# Side-chain replacements in a minibinder against MraZ

The target is MraZ, a bacterial transcriptional regulator. Its site spans helices, strands and loops, and combines aromatic and aliphatic side chains with basic and acidic ones.

Target sequence: MFRGSHEHTLDPKGRMSIPAKFREVLSSKGDDRIVITNFVIDSTRCLDVYPLDEWLRFEEEIRKRPKFERRMVLFQNYYLGGAHECSLDPHGRILIPPMLRQYANLKKDVVVVSALDKFRVWDSEAWKKVFTEAEEKLMQEPDFLGDLGL

Starting binder, 64 residues: SKFDFPTDEELAMFAIQLLMFLFELQRKEKAGTITDEERAQLPEGERMLDEAVDEYEERQAASQ

Folding the sequences together gives this model.
């Protein structure tokens, strides 16, 4: 399970080091293959990054659900179709494809944020905005954490 | 529409996030760590997922 948030940078070619504690999680699985795809929360775009085993489990769980045919079009159009599989290089870095960097408006400074069995990559300025808005909701409407557990 | 999402992308991502939430609750149920409050959220979560998919389909139909 991934934990914490980590400030990192993209190099000019779009490579980003995986945080050391996150690399420990991947090593414990014995597989350094990952899947990167797009995501959006509250009008702010980011990237979801899955260990390959967690990605395959997610795909299988979609297929098991009632009304799979209706739901597959939505998931294919917005999540599965743009997914990119890759591995860590020998220096523990991943290359984020240009289309995904453009999707999430990633500049030099990024934040890698845990999300249980996956993690997210945010542009640093976008993360500051999202974090500030979430903090304000907790101060004003703490029921956000209780409504859906999201 | 039942959801206040400005784009089809955001509605779709809400549905995906809701599905992730339901999968986490199902894992807790199998592991025996789910609370009664969490278990009670399963029917509501499933209903909301169906509604989000229905609204997505309605938005797609309106573009024809």
């Amino acid at each position: 399970m991934f934990r914490g948030s980590h400030e990192h940078t993209l190099d000019p070619k779009g490579r980003m080091s995986i945080p050391a504690k996150f690399r420990e999680v991947l090593s414990s699985k014995g597989d350094d293959r990952i899947v990167i795809t797009n995501f959006v929360i509250d009008s702010t775009r980011c990237l979801d990054v899955y260990p390959l085993d967690e990605w395959l489990r997610f795909e299988e769980e979609i297929r098991k659900r009632p009304k799979f045919e209706r739901r597959m079009v939505l998931f294919q159009n917005y999540y599965l179709g743009g997914a990119h599989e890759c591995s860590l290089d020998p220096h523990g870095r991943i290359l984020i494809p240009p289309m995904l960097r453009q999707y999430a408006n990633l500049k030099k400074d990024v934040v890698v944020v845990s999300a249980l069995d996956k993690f997210r990559v945010w542009d640093s300025e976008a993360w500051k905005k999202v974090f500030t808005e979430a903090e304000e909701k907790l101060m004003q409407e703490p029921d956000f954490l209780g409504d859906l557990g999201l | 529409s039942k959801f206040d999402f400005p784009t089809d992308e955001e509605l779709a991502m809400f549905a995906i996030q809701l599905l992730m939430f339901l999968f986490e609750l199902q894992r807790k149920e199998k592991a025996g760590t789910i609370t009664d409050e969490e278990r009670a959220q399963l029917p509501e979560g499933e209903r909301m997922l169906d509604e989000a998919v229905d609204e997505y389909e309605e938005r797609q139909a309106a573009s024809q």

All structures and outcomes are computed rather than measured, each effect coming from a comparison of how a model rates the predicted interfaces. Every trial alters the binder in its best form so far, called the working design.

Trial 1. Replacing Ala15 with Val, Glu24 with Phe and Glu46 with Asn improves predicted binding. In the binder's first helix, Val15 rests against target Leu74, which alanine only grazes. Phe24 removes a negative charge beside target Asp117 and lies against that residue and Leu116. In the second helix, Asn46 trades a salt bridge to target Arg65 for a hydrogen bond. Better packing and less repulsion are plausible causes, though this trial cannot separate them. All three replacements are carried forward.

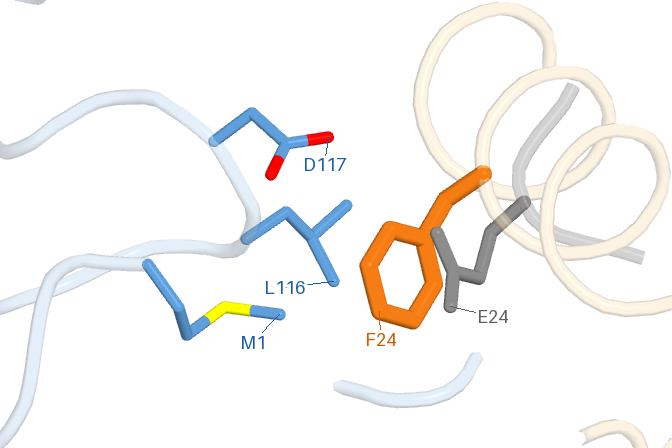
Glu24 to Phe beside target Met1, Leu116 and Asp117, with the old side chain gray, the new one orange and target residues blue. Here and below, any dashes link polar atoms that lie close in one sampled model; the discussion ignores those that don't recur across predictions.

Trial 2. Phe14 to Tyr leaves predicted binding about the same. This first-helix phenylalanine has no consistent partner on the target, whereas tyrosine reaches target Leu145. The added contact brings no evident benefit, and Phe14 stays.

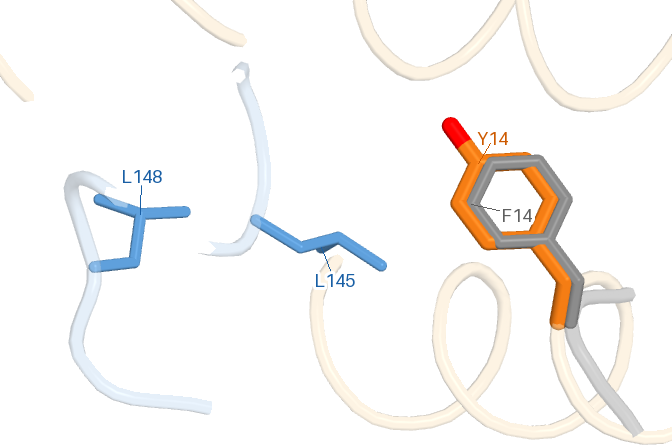
Phe14 to Tyr, with target Leu145 and Leu148.

Trial 3. With Glu10 to Arg, Gln17 to Ile and Arg27 to Leu, the design ranks worse. In the working design's first helix, Glu10 hydrogen-bonds to target Ser43, Gln17 hydrogen-bonds to target Arg120, and Arg27 forms salt bridges with target Glu54 and Asp117. The model cannot place the variant reliably, so loss of these polar interactions is only a likely explanation, and no single replacement can be blamed. None is kept.

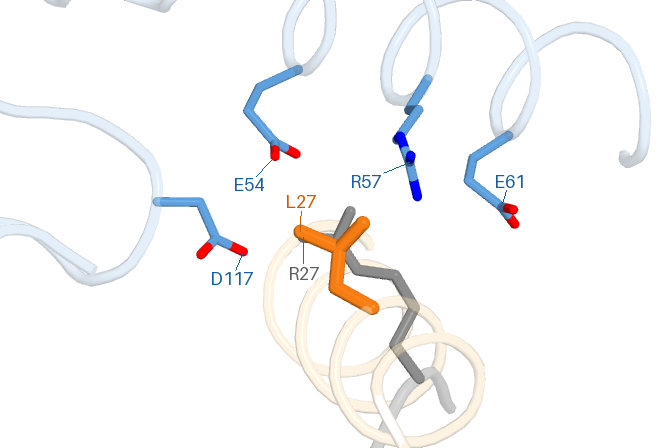
Arg27 to Leu, with target Glu54, Arg57, Glu61 and Asp117.

Trial 4. Val15 to Ala makes the design less likely to bind, by the model. Valine contacts target Leu74, while alanine holds no steady contact, although binder Ala12 and Ile16 now touch that leucine. This reversal isolates one part of trial 1 and suggests that valine's extra nonpolar bulk contributes. Val15 is retained.

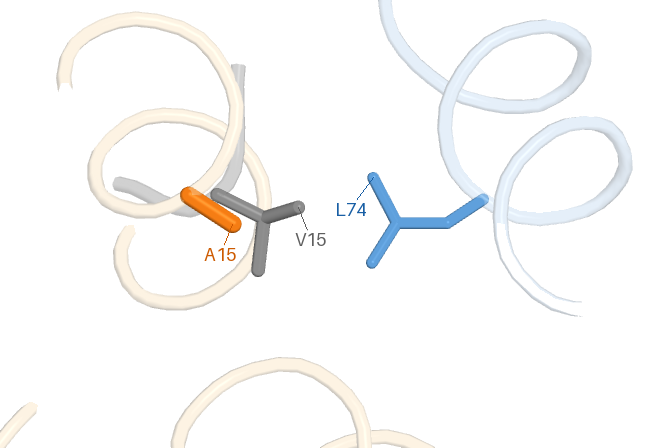
Val15 to Ala, next to target Leu74.

Trial 5. Leu19 to Tyr reduces predicted binding. Leucine, in the middle of the first helix, sits against target Phe58, Ile62 and Arg71. Tyrosine keeps Arg71 but exchanges the others for target Arg65, Met72 and Phe75, and binder Glu9 loses its hydrogen bond to target Tyr103. The larger ring may fit poorly and displace the helix. The working design is unchanged.

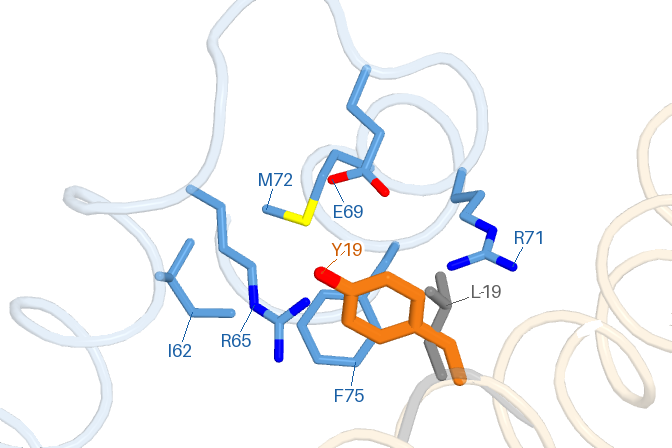
Leu19 to Tyr, with the old binder laid onto the new pose near target Ile62, Arg65, Arg71, Met72 and Phe75.

Trial 6. After Glu57 to Asp, the design ranks about level. Glutamate reaches from the second helix to form a salt bridge with target Arg70, and the shorter aspartate loses that contact. The bridge appears dispensable, perhaps because binder Asp54 can also pair with this arginine. Glu57 remains.

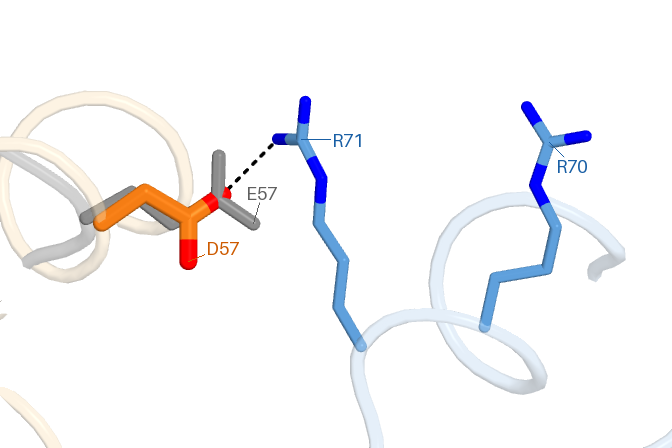
Glu57 to Asp, with target Arg70 and Arg71.

Trial 7. Ala12 to Ser ranks worse. The alanine methyl on the first helix lies against target Tyr78, whereas serine only brushes target Met72 and Leu74. Binder Glu9 and Met13 also lose contact with Tyr78. A hydroxyl probably suits this nonpolar spot poorly, and alanine is kept.

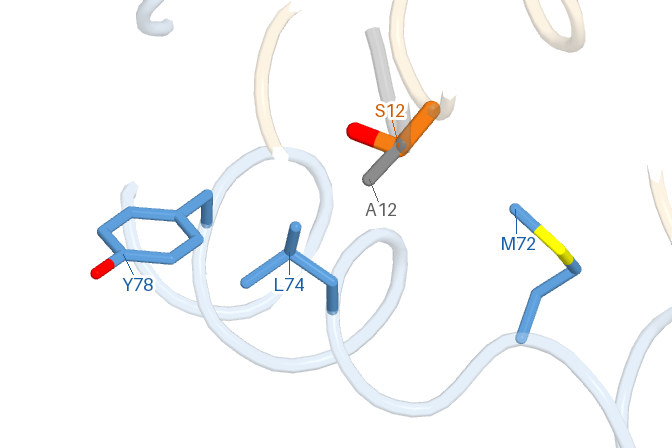
Ala12 to Ser, with target Met72, Leu74 and Tyr78.

Trial 8. Changing Glu9 to Asp reduces predicted binding. Early in the first helix, glutamate touches target Val40 and Tyr78, pairs with Arg45 and hydrogen-bonds to Tyr103. The variant has no dependable modelled position. Aspartate keeps the charge but is one methylene shorter, so reach seems to matter. Glu9 stays.

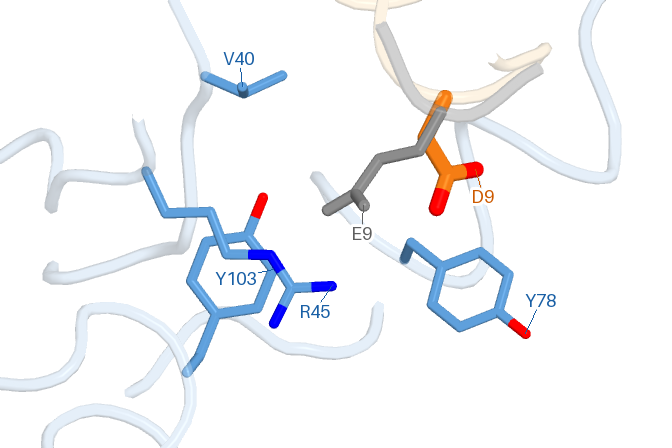
Glu9 to Asp, with target Val40, Arg45, Tyr78 and Tyr103.

Trial 9. Glu9 to Ile, Gln17 to Glu and Phe23 to His together give a design that is less likely to bind, by the model. Ile9 touches target Leu74 and Tyr78 but cannot make glutamate's polar bonds. Glu17 turns a hydrogen bond with target Arg120 into a salt bridge. Farther along the first helix, His23 hydrogen-bonds to target Glu61 but gives up phenylalanine's contacts with target Phe58, Ile62 and Arg65. The losses apparently outweigh the new bonds, though individual effects are unresolved. The set is dropped.

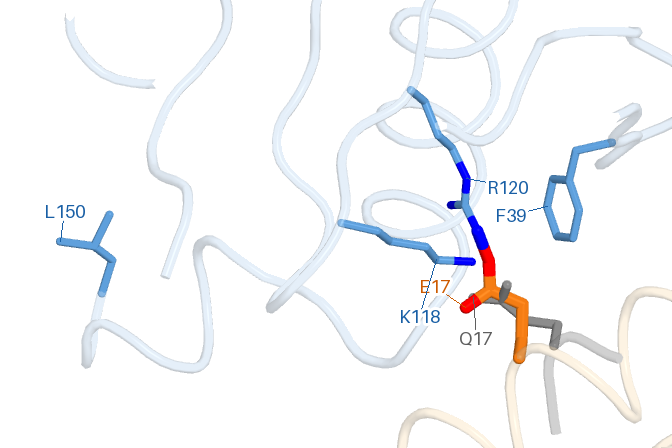
Gln17 to Glu, with target Phe39, Lys118, Arg120 and Leu150.

Trial 10. Leu19 to Gln ranks far worse. The model finds no reliable arrangement for this complex. Glutamine is near leucine in size, so the likely cost is bringing a polar amide to the hydrophobic surface of target Phe58 and Ile62. The replacement is not kept.

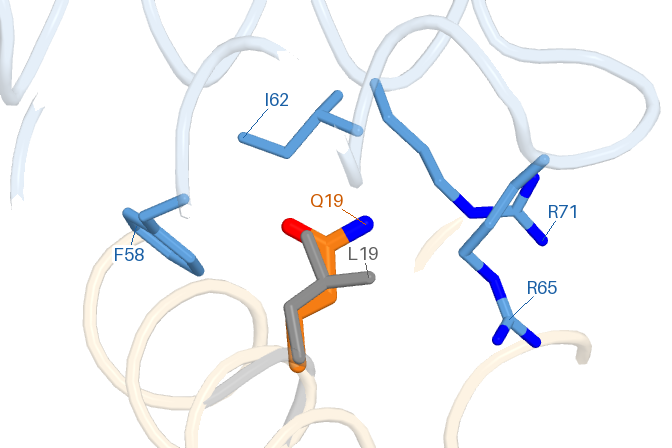
Leu19 to Gln, with the variant laid onto the earlier design's pose near target Phe58, Ile62, Arg65 and Arg71.

Trial 11. With Leu19 to Met, predicted binding is improved. Methionine meets the same target residues as leucine, namely Phe58, Ile62 and Arg71, while binder Arg27 switches a salt bridge from target Glu54 to Glu61. These contacts do not explain the gain, although a flexible, unbranched nonpolar chain may fit more closely. Met19 enters the working design.

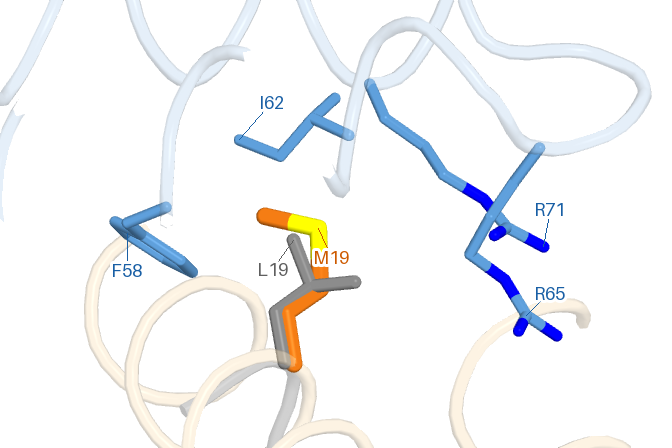
Leu19 to Met, with target Phe58, Ile62, Arg65 and Arg71.

Trial 12. Glu9 to Gln sharply reduces predicted binding. Glutamine retains only the contact with target Tyr78, losing Val40, the Arg45 salt bridge and the Tyr103 hydrogen bond. Binder Ile16 also parts from target Phe58. Since glutamine matches glutamate in length, this result and trial 8 suggest that the position needs both charge and reach. Glu9 is retained.

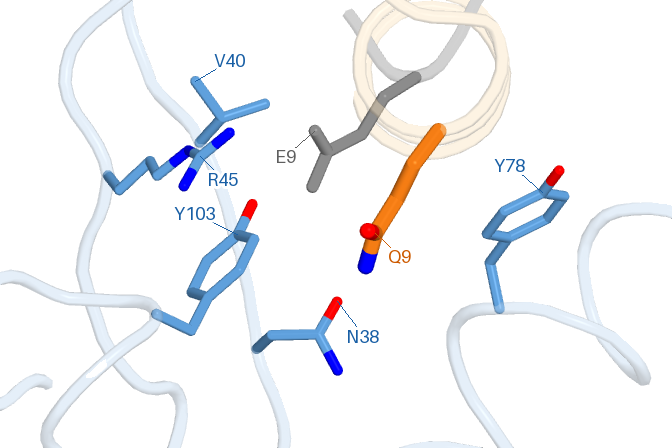
Glu9 to Gln, with target Asn38, Val40, Arg45, Tyr78 and Tyr103.

Trial 13. Leu49 to Glu makes the design more likely to bind, by the model. Leucine on the second helix simply leans on target Arg71, whereas glutamate forms salt bridges with target Arg65 and Arg71. An acid appears to complement this basic patch better than a hydrocarbon does. Glu49 is carried forward.

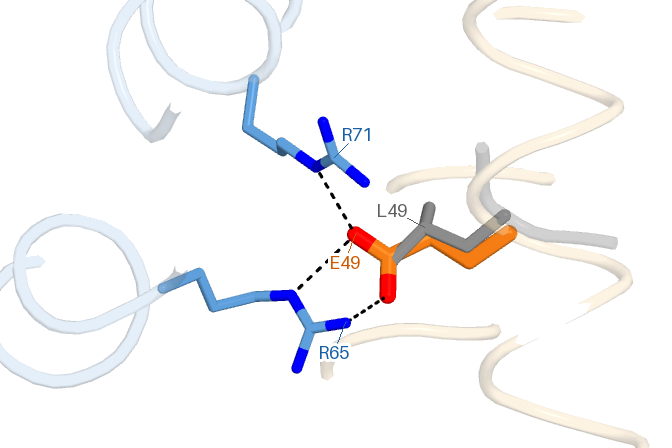
Leu49 to Glu, with target Arg65 and Arg71.

Trial 14. On changing Glu49 to Gln, the design ranks far worse. Its placement on the target is uncertain, but a neutral amide cannot keep the salt bridges to target Arg65 and Arg71. This supports charge as the source of the preceding gain, and Glu49 stays.

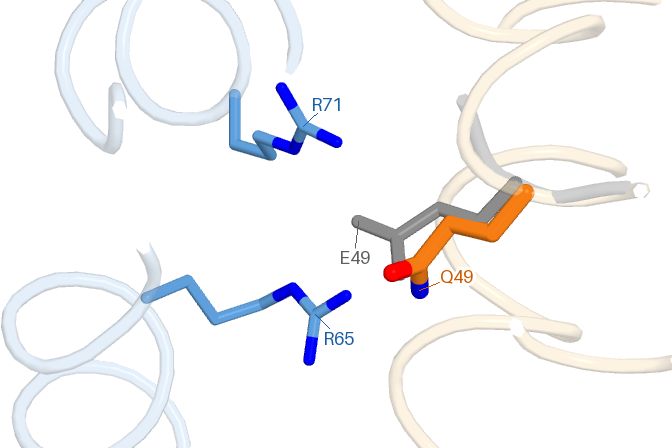
Glu49 to Gln, with the variant laid onto the earlier design's pose near target Arg65 and Arg71.

Trial 15. Glu10 to Asp, Ile16 to Ser and Phe23 to Val greatly reduce predicted binding. Beforehand, Glu10 bonds to target Ser43, Ile16 nestles against target Phe58 and Tyr79, and Phe23 covers target Phe58, Glu61, Ile62 and Arg65. The variant yields no trustworthy pose. Each new side chain is smaller, so lost reach and hydrophobic packing are plausible causes, with their shares unknown. None is adopted.

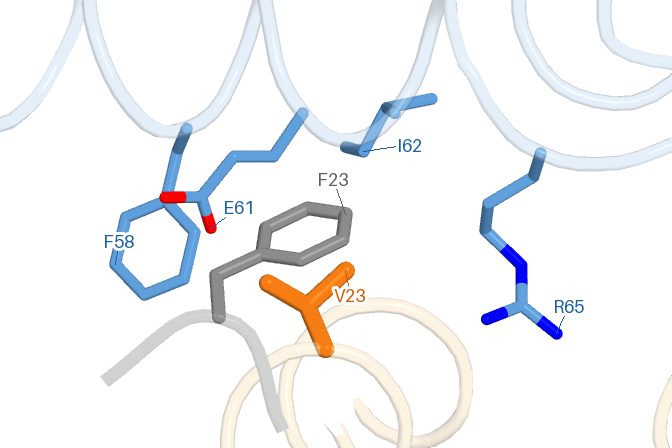
Phe23 to Val, with target Phe58, Glu61, Ile62 and Arg65.

Trial 16. Met20 to Glu ranks better. Methionine on the first helix touches target Phe58 and Lys118. Glutamate preserves those contacts, reaches target Leu116, hydrogen-bonds to target Tyr50 and forms a salt bridge with Lys118. These polar partners probably repay the cost of placing a charge beside nonpolar residues. Glu20 is kept.

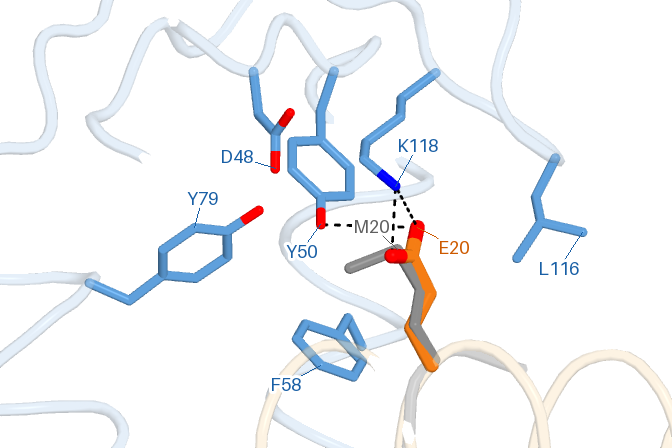
Met20 to Glu, with target Tyr50, Phe58, Leu116 and Lys118.

The best design overall comes from trial 16 and ranks far better than the start, with a confidently predicted interface. It carries Ala15 to Val, Leu19 to Met, Met20 to Glu, Glu24 to Phe, Glu46 to Asn and Leu49 to Glu.

Final binder: SKFDFPTDEELAMFVIQLMEFLFFLQRKEKAGTITDEERAQLPEGNRMEDEAVDEYEERQAASQ

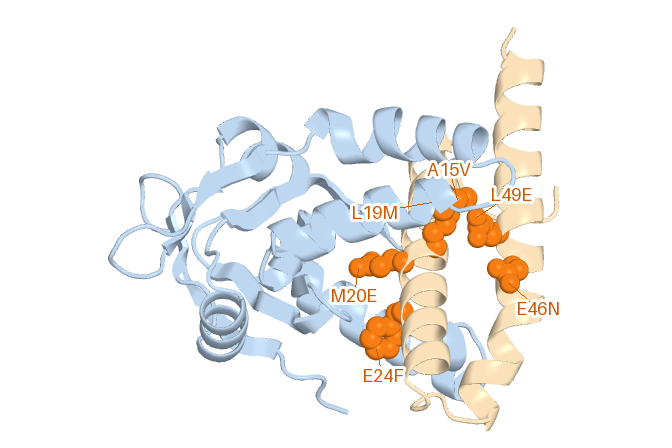
The final complex, with the target pale blue, the binder pale orange and side chains that differ from the start as orange spheres.

Against MraZ, the predictions favor a nonpolar face on the binder's first helix: alanine at 12 against target Tyr78, valine at 15 against target Leu74, and flexible methionine at 19 against target Phe58 and Ile62. Binder Met13, Ile16, Phe23 and Phe24 extend this face, though none is tested alone. The predictions also favor glutamate at binder position 9 near target Tyr103 and Arg45 (although the final model lacks that salt bridge), at 20 beside target Tyr50 and Lys118, and at 49 beside target Arg65 and Arg71. Binder positions 14 and 57 tolerate the conservative replacements tried. The changes to avoid, by the model, are shortening Glu9 or Val15, neutralizing Glu9 or Glu49, adding polarity at 12 or 19, and placing a bulky tyrosine at 19.